# A nanobody against a VapC family toxin

The target was a type II toxin-antitoxin system VapC family toxin from Coriobacteriia.

Target sequence: MIYLDTSTCVGLLRGDISVSPATMHSIAPTELGIPVVVESELLIAATQSRDAERNTQIVRQFLLPFDKVPYDSSCCNLHCRIRLHLESVGAPTGTNIIVIAAMAMRHDATLLTCSPDLYRRIPGLKMVECGNDLEESLRLC

Starting nanobody, numbered sequentially along the chain: QVQLVESGGGLVQAGGSLRLSCAASGSISSALYTGWYRQAPGKQRELVAAILLGGFIKYADSVKGRFTLSRDNAKNTVYLQMNSLKPEDTAVYYCNVFSFGSYWGQGTQVTVSS

Folding the sequences together gives this model.
């Protein structure tokens, strides 16, 4: 199971990363999930953009077939442990980053991110940095 | 710009089969996703099946085990094999491709009589 964070979704939508036809034949299918907080961040960015109505529609259409993973109380112990650990090592980290990490760890998912430095100080998080080719990145998981 | 043309709809008795095709004017192999939605009269459009990036195929619970989505990249065509059709499968079926924006076909009518 792979979770996409906000940086990966933005990279896909902007064309900074692509889907290669050559790698589709060599990859076993895996489930893709989008943490619901990532959906919120994408909608905020679209609403604040110059062409808000068009970009909001693009984000809603992009998200349609993906499972939106809810944040619930089952993640709260991990959230607490991650935050307290990050405080103990003096690593300032935004709440949404901790939420995404807690959700990925709770469901034993690998996080695919284009911003690995945001998560680097979180112990036990499985993650892969996205490259220019999304299927190649998925294969490395 | 991608143009999408659906075919294969029609009238069929319950328990029957149909195969829908969606021919694309450009490559669909690098699309972020490709699939089918349907809309029954008076209802909202719903996902039927989609091939997601990484090759995972998502099915609506109502069609799982009865419908099979496939893609032929050489022909830029997406297929929906519909088996064990039920009257509640009656709808307009729309092909959808997402690649730097969402593209939709014109729709093809599927009618399942009891």
């Amino acid at each position: 199971m792979i979770y996409l964070d906000t940086s990966t979704c933005v990279g896909l939508l902007r064309g900074d990363i692509s889907v290669s036809p050559a790698t589709m034949h060599s990859i076993a299918p895996t489930e893709l999930g989008i943490p619901v907080v990532v959906e919120s961040e994408l909608l905020i960015a679209a609403t604040q953009s110059r062409d808000a109505e068009r970009n909001t529609q693009i984000v809603r259409q992009f998200l349609l077939p993906f499972d939106k993973v809810p944040y619930d109380s089952s993640c709260c112990n991990l959230h607490c442990r991650i935050r307290l650990h990050l405080e103990s090592v003096g690593a300032p980290t935004g709440t949404n980053i901790i939420v995404i990490a807690a959700m990925a760890m709770r469901h034993d998912a690998t996080l695919l991110t284009c911003s690995p430095d945001l998560y680097r100080r979180i112990p036990g998080l499985k993650m892969v940095e996205c490259g220019n080719d999304l299927e190649e990145s998925l294969r490395l998981c | 710009q991608v143009q999408l043309v659906e075919s294969g709809g029609g009238l069929v008795q319950a328990g029957g089969s149909l195969r829908l095709s969606c021919a694309a004017s450009g490559s669909i192999s690098s699309a972020l996703y490709t699939g089918w939605y349907r809309q029954a009269p008076g209802k909202q459009r719903e996902l039927v099946a989609a091939i997601l990036l990484g090759g995972f195929i998502k099915y609506a619970d109502s069609v799982k085990g009865r419908f099979t989505l496939s893609r032929d990249n050489a022909k830029n065509t997406v297929y929906l094999q519909m088996n064990s059709l039920k009257p509640e499968d009656t709808a307009v079926y729309y092909c959808n491709v997402f690649s730097f924006g969402s593209y939709w076909g014109q729709g093809t009518q599927v009618t399942v009589s009891s």

All structures and all effects on binding were computed, not measured.

## Gly55Val/Phe56Asn

The first candidate, Gly55Val/Phe56Asn in CDR2, ranked better than the starting nanobody. Phe56 had rested against target Thr30 and Glu31, whereas Asn56 hydrogen-bonded to the backbone of Thr30 and touched target Leu32. Val55, like the glycine before it, only grazed the target. Elsewhere, binder Leu47 reached target Pro65 and binder Leu53 reached target Leu12, although binder Ser102 lost its hydrogen bond to target Gln61. Neither change could be credited alone. Both entered the template, the best design so far and the basis for the next candidate.

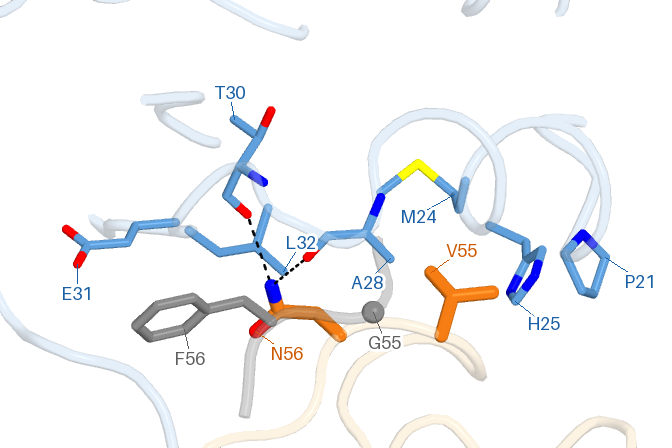
Gly55Val/Phe56Asn near target Ala28, Thr30, Glu31 and Leu32, with old side chains gray, new ones orange and target residues blue. Here and below, any dashes link polar atoms that lie close in one sampled model; the description keeps to bonds found in a majority of the models.

## Leu32Gly/Tyr33Val/Lys58Leu/Phe98Tyr

With Leu32Gly/Tyr33Val/Lys58Leu/Phe98Tyr, predicted binding became far weaker, and no reliable complex emerged. In the template, binder Leu32, Tyr33 and Phe98 surrounded target Phe62, while binder Lys58 formed a salt bridge with target Asp67. Losing nonpolar cover and the charge pair together was a plausible cause.

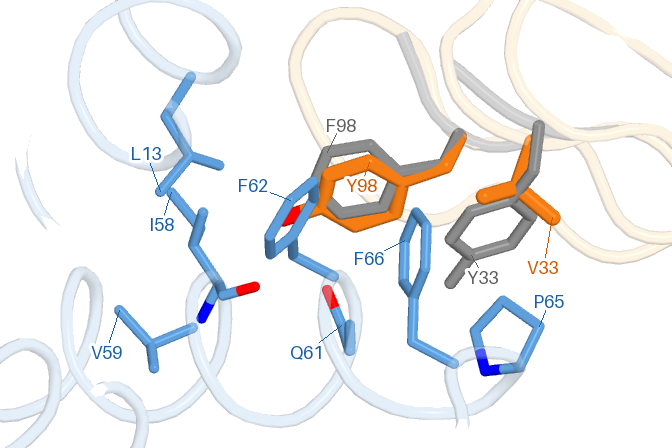
Phe98Tyr and Tyr33Val overlaid on the template's pose, near target Leu13, Gln61, Phe62 and Pro65.

## Leu53Phe

The single CDR2 change Leu53Phe gave a poorer predicted binder than the template. Leu53 had occupied a hydrophobic patch formed by target Leu12, Leu32 and Phe66. Phenylalanine kept these partners and added target Met24, but the nanobody shifted. The rigid ring probably fitted less comfortably than the branched chain, despite touching more of the target.

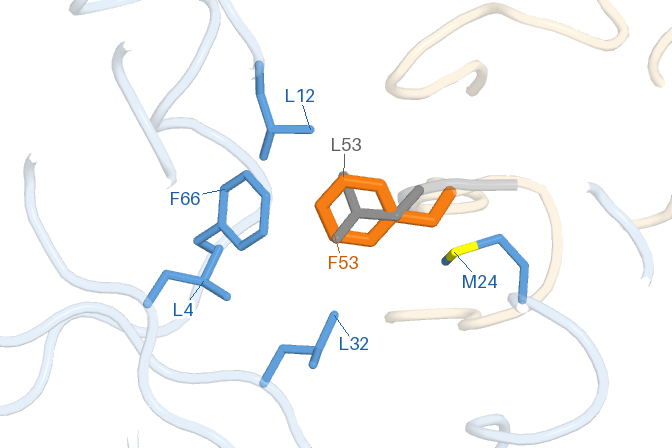
Leu53Phe among target Leu4, Leu12, Met24, Leu32 and Phe66.

## Leu32Val/Leu53Phe/Phe98Tyr/Ser102Asn

The combination Leu32Val/Leu53Phe/Phe98Tyr/Ser102Asn ranked far worse than the template. The nanobody moved again, with Phe53 spreading onto target Leu4, Val19 and Met24, and Asn102 hydrogen-bonding to target Gln61. Meanwhile binder Val32 made only glancing contact, and Tyr98 kept target Phe62 but lost Leu13 and Gln61. Looser packing against these helical residues may have outweighed the gains.

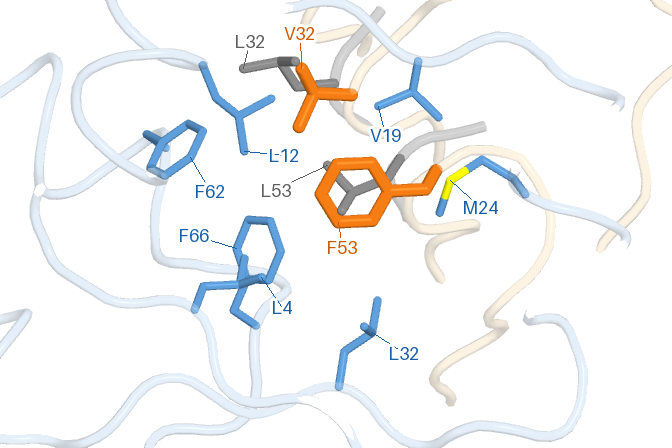
Leu53Phe and Leu32Val beside target Leu12, Val19, Met24, Phe62 and Phe66.

## Leu53Ser/Ser102Arg

Leu53Ser/Ser102Arg was predicted to impair binding severely, and the nanobody could not be placed with confidence. Serine was too small and polar to replace leucine against target Leu12, Leu32 and Phe66, while arginine introduced bulk and charge where Ser102 had met target Gln61. Either could have been responsible.

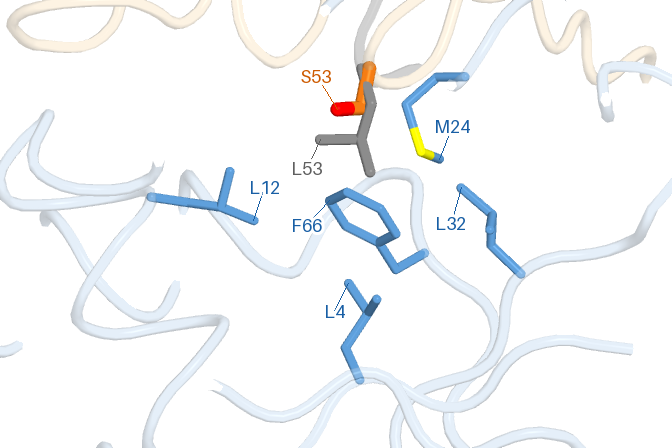
Leu53Ser superimposed on the template's pose, with target Leu12, Leu32 and Phe66.

## Leu52Tyr/Leu53Met

The modelled interface deteriorated sharply with Leu52Tyr/Leu53Met, leaving no dependable binding geometry. Binder Leu52 had lain against target Pro65 and Phe66, next to the patch held by Leu53. Both replacements were largely nonpolar, which suggested that this surface was sensitive to shape as well as hydrophobicity.

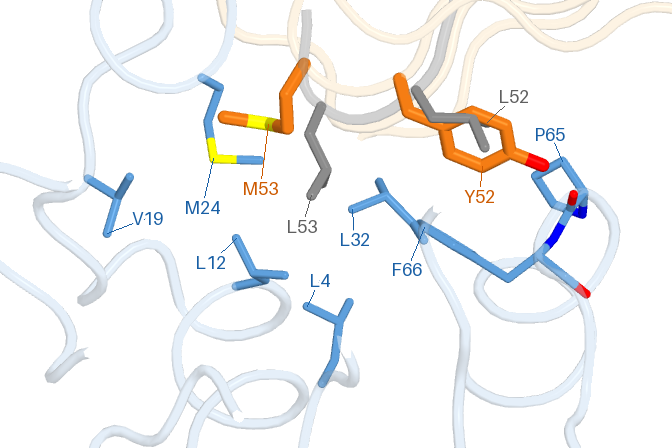
Leu52Tyr/Leu53Met laid onto the template's pose, near target Leu12, Leu32, Pro65 and Phe66.

## Leu32Pro/Tyr33Arg

In CDR1, Leu32Pro/Tyr33Arg produced a far poorer predicted binder, with no credible placement. Binder Leu32 had touched target Leu12 and Phe62, and Tyr33 had covered target Phe62 and Pro65 while hydrogen-bonding to the backbone of Gln61. Proline may have distorted the loop, and arginine would have brought a charge onto a mostly nonpolar surface.

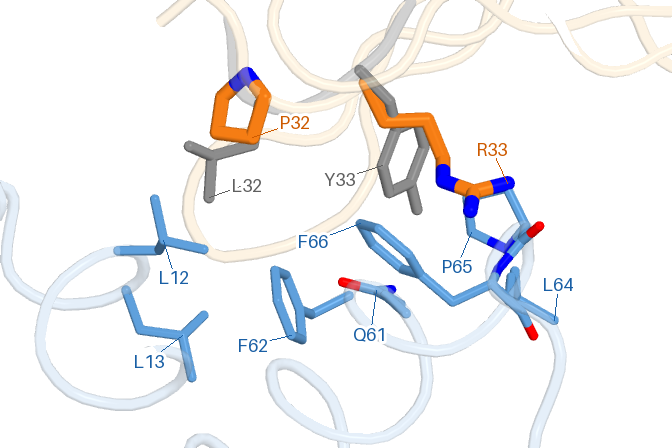
Leu32Pro/Tyr33Arg in the template's pose, beside target Leu12, Gln61, Phe62 and Pro65.

## Ser102Ala

A candidate carrying only Ser102Ala, in CDR3, was predicted to bind more tightly and became the template. Serine had touched target Gln61 without hydrogen-bonding to it. Alanine preserved the contact, and its backbone now formed a hydrogen bond to Gln61. Removing a hydroxyl that had no partner on the target may have let the main chain settle more favorably.

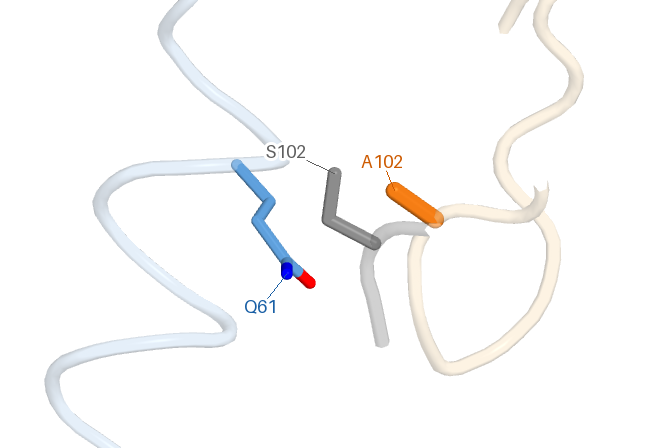
Ser102Ala next to target Gln61.

## Leu53Phe with Ala102 in place

Repeated on the new template, Leu53Phe again ranked worse. The ring gained target Met24 but gave up Leu134. Binder Leu52 picked up target Leu32, while binder Tyr33 and Val55 lost their packing against target Gln61 and Leu138, respectively. The same outcome in two backgrounds strengthened the inference that leucine's shape suited this patch better.

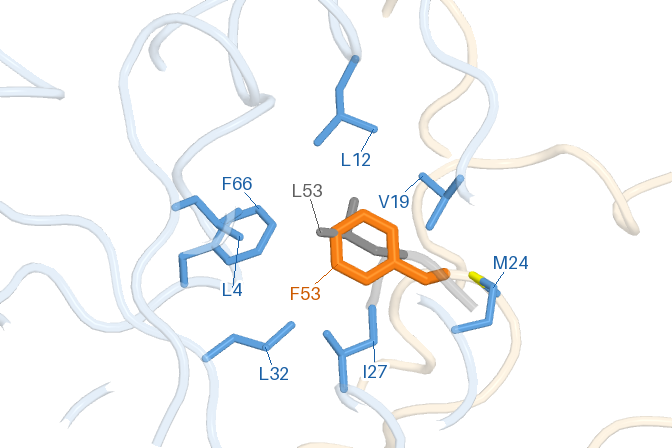
Leu53Phe surrounded by target Leu12, Met24, Leu32 and Phe66.

## Val55Lys

Val55Lys was predicted to bind far more weakly than the template. Valine had touched target Leu138; lysine instead lay against target Ile27 and formed a salt bridge with Glu135. Nearby, binder Leu53 lost target Leu12. An exposed salt bridge often yields little because both charges are already well solvated, and here it apparently failed to repay the disturbed hydrophobic packing.

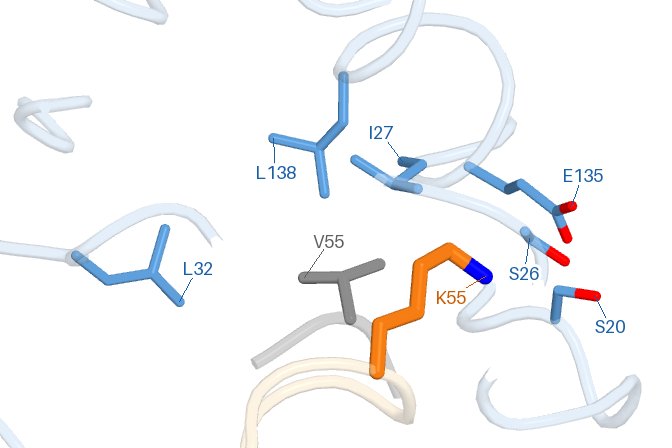
Val55Lys with target Ile27, Glu135 and Leu138.

## Tyr33Gly

On its own, Tyr33Gly ranked far worse, and no trustworthy complex was obtained. Glycine offered neither the ring that had covered target Gln61, Phe62 and Pro65 nor a side chain able to bond to the Gln61 backbone. This isolated change showed how much the modelled interface depended on position 33, although added loop flexibility may also have contributed.

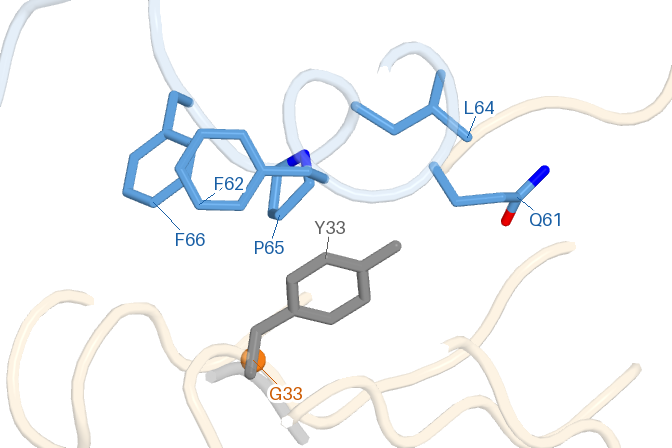
Tyr33Gly overlaid on the template's pose, facing target Gln61, Phe62 and Pro65.

## Ser29Ala/Leu32Val/Asn56Val/Phe100Leu

The modelled interface improved with Ser29Ala/Leu32Val/Asn56Val/Phe100Leu, and all four changes passed into the template. Val56 exchanged asparagine's hydrogen bond for broader packing along target Pro29, Thr30, Glu31 and Leu32. Binder Val32 kept target Leu12 and Phe62 and traded Val19 for Phe66. Position 100 moved from target Gly15 to Arg14, and position 29 let go of target Pro21.

CDR2 also repacked: Leu52 gained target Leu32, Val55 gained target Met24, and Leu53 gained target Leu4 while losing Phe66 and Leu134. Compact aliphatic side chains may have fitted better overall, but no change was isolated. Leu32Val had earlier belonged to a much poorer candidate, a reminder that a combination's outcome need not apply to each member.

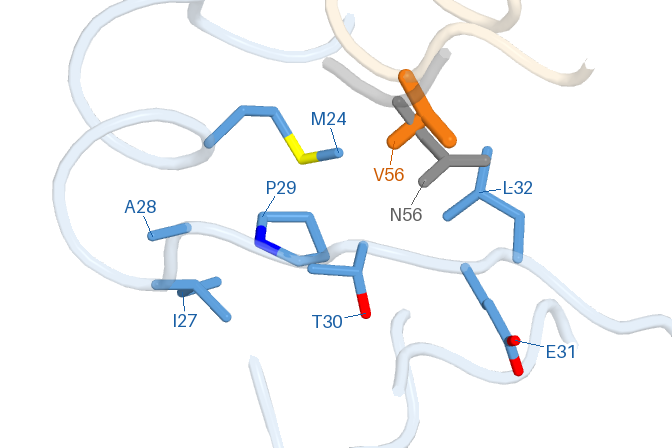
Asn56Val alongside target Pro29, Thr30, Glu31 and Leu32.

## Tyr33His/Val55Thr/Ile57Thr/Leu100Gly

Tyr33His/Val55Thr/Ile57Thr/Leu100Gly left predicted binding essentially unchanged, and the template was retained. His33 hydrogen-bonded to the backbone of target Gln61 and Phe62 and still touched Pro65, apparently reproducing tyrosine's role as a polar ring. Thr55 kept target Met24, position 57 had no stable contact before or after, and Gly100 lost target Arg14 and merely brushed Leu13. These positions seemed tolerant, though gains and losses might have cancelled.

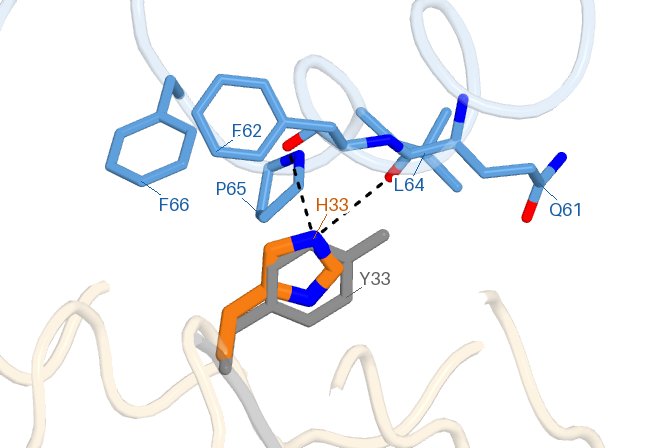
Tyr33His beside target Gln61, Phe62 and Pro65.

## Tyr33Arg/Val56Ala/Phe98Trp/Leu100Phe

A far poorer predicted binder resulted from Tyr33Arg/Val56Ala/Phe98Trp/Leu100Phe, and its position on the target was uncertain. Phe98 had nestled among target Leu13, Ile58, Gln61 and Phe62, where tryptophan may have been too large. Arginine again removed the ring at binder position 33, and alanine offered less packing surface at 56. Phe100, present in earlier templates, was the least likely cause.

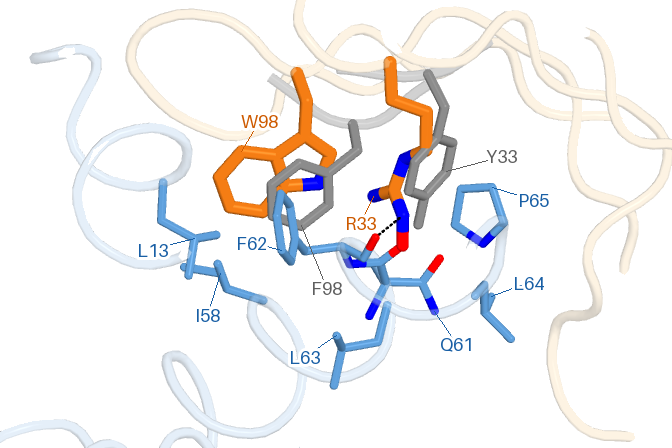
Tyr33Arg and Phe98Trp near target Leu13, Ile58, Gln61, Phe62 and Pro65.

## Ala50Ile/Val56Pro/Phe98Ile/Leu100Ala

Ala50Ile/Val56Pro/Phe98Ile/Leu100Ala was predicted to impair binding greatly and gave no well-defined complex. The CDR3 changes reduced the side chains facing target Leu13, Arg14 and Phe62. In CDR2, isoleucine added bulk where Ala50 had just reached target Pro65, and proline constrained the backbone. Their separate effects could not be resolved.

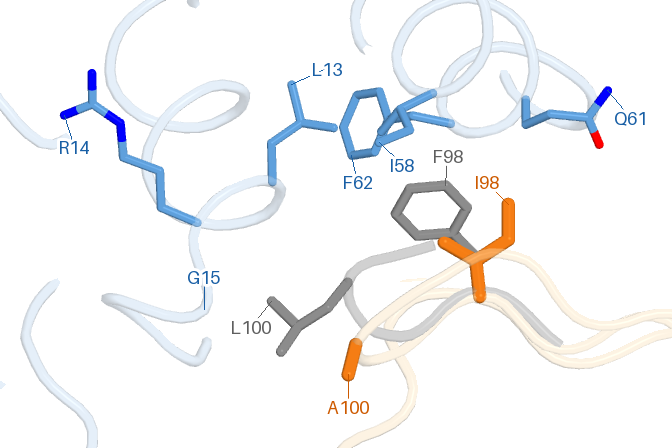
Phe98Ile and Leu100Ala placed in the template's pose, with target Leu13, Arg14, Ile58 and Phe62.

## Leu53Glu/Lys58His

The pair Leu53Glu/Lys58His ranked far worse, with no convincing bound arrangement. Glutamate would have buried a charge among target Leu4, Leu12 and Leu32. Histidine, shorter than lysine and mostly neutral, was unlikely to maintain both the salt bridge to target Asp67 and the hydrogen bond to the Pro65 backbone.

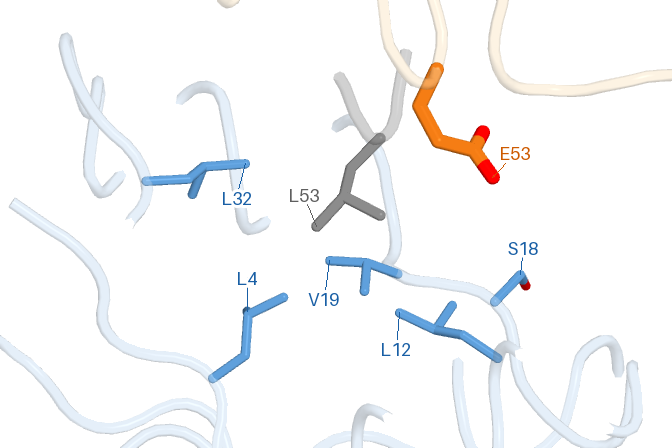
Leu53Glu superimposed on the template's pose, among target Leu4, Leu12 and Leu32.

## Tyr33Ile/Phe98Val

With Tyr33Ile/Phe98Val, the nanobody was predicted to bind more weakly than the template. Ile33 touched target Phe62, Pro65 and Phe66 but made no hydrogen bond to Gln61, and Val98 no longer reached target Leu13 or Ile58. The nanobody shifted, giving binder Leu53 extra contacts and the Leu100 backbone a hydrogen bond to target Arg54. These gains apparently did not make up for the two aromatic side chains.

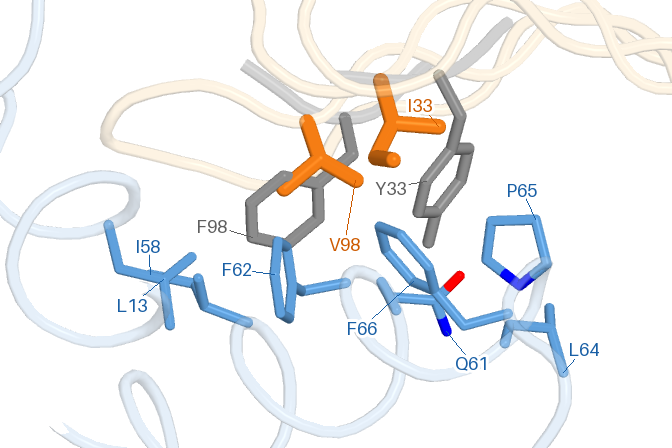
Tyr33Ile/Phe98Val with target Leu13, Ile58, Gln61, Phe62 and Pro65.

## The resulting design and the target's preferences

The best design was the template established by Ser29Ala/Leu32Val/Asn56Val/Phe100Leu. It ranked far better than the starting nanobody, from which it differed by Ser29Ala/Leu32Val/Gly55Val/Phe56Val/Phe100Leu/Ser102Ala, and its interface was predicted with confidence.

Final sequence: QVQLVESGGGLVQAGGSLRLSCAASGSIASAVYTGWYRQAPGKQRELVAAILLGVVIKYADSVKGRFTLSRDNAKNTVYLQMNSLKPEDTAVYYCNVFSLGAYWGQGTQVTVSS

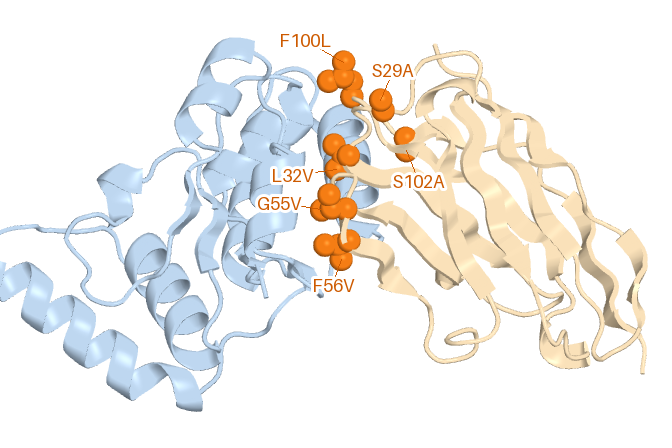
The final complex, with the target pale blue, the binder pale orange and side chains that differ from the start as orange spheres.

The predictions favored a closely fitted hydrophobic interface with a few polar anchors. Binder Val32, Tyr33 and Phe98 enclosed target Phe62. Position 33 appeared to need a ring able to hydrogen-bond to the target backbone, either tyrosine or, in one combination, histidine. Every candidate that replaced Phe98 ranked lower, although each carried other changes.

In CDR2, the favored side chains were aliphatic: Leu52 against target Pro65 and Phe66, Leu53 among target Leu4, Leu12 and Leu32, and valines at 55 and 56 against target Met24 and the stretch from Pro29 to Leu32. Binder Lys58, never changed alone, paired with target Asp67. Alanine was preferred to serine at binder position 102, beside target Gln61. Framework Tyr37, Leu47 and Trp104 completed the surface around target Gln61, Leu64 and Pro65, while binder positions 29, 57 and 100 seemed more permissive.

The clearest things to avoid, according to the predictions, were glycine at 33, phenylalanine at 53 and lysine at 55. Combined changes also argued against arginine or aliphatic residues at 33 and polar or charged residues at 53. An added contact or salt bridge did not ensure better predicted binding when the surrounding packing was disturbed.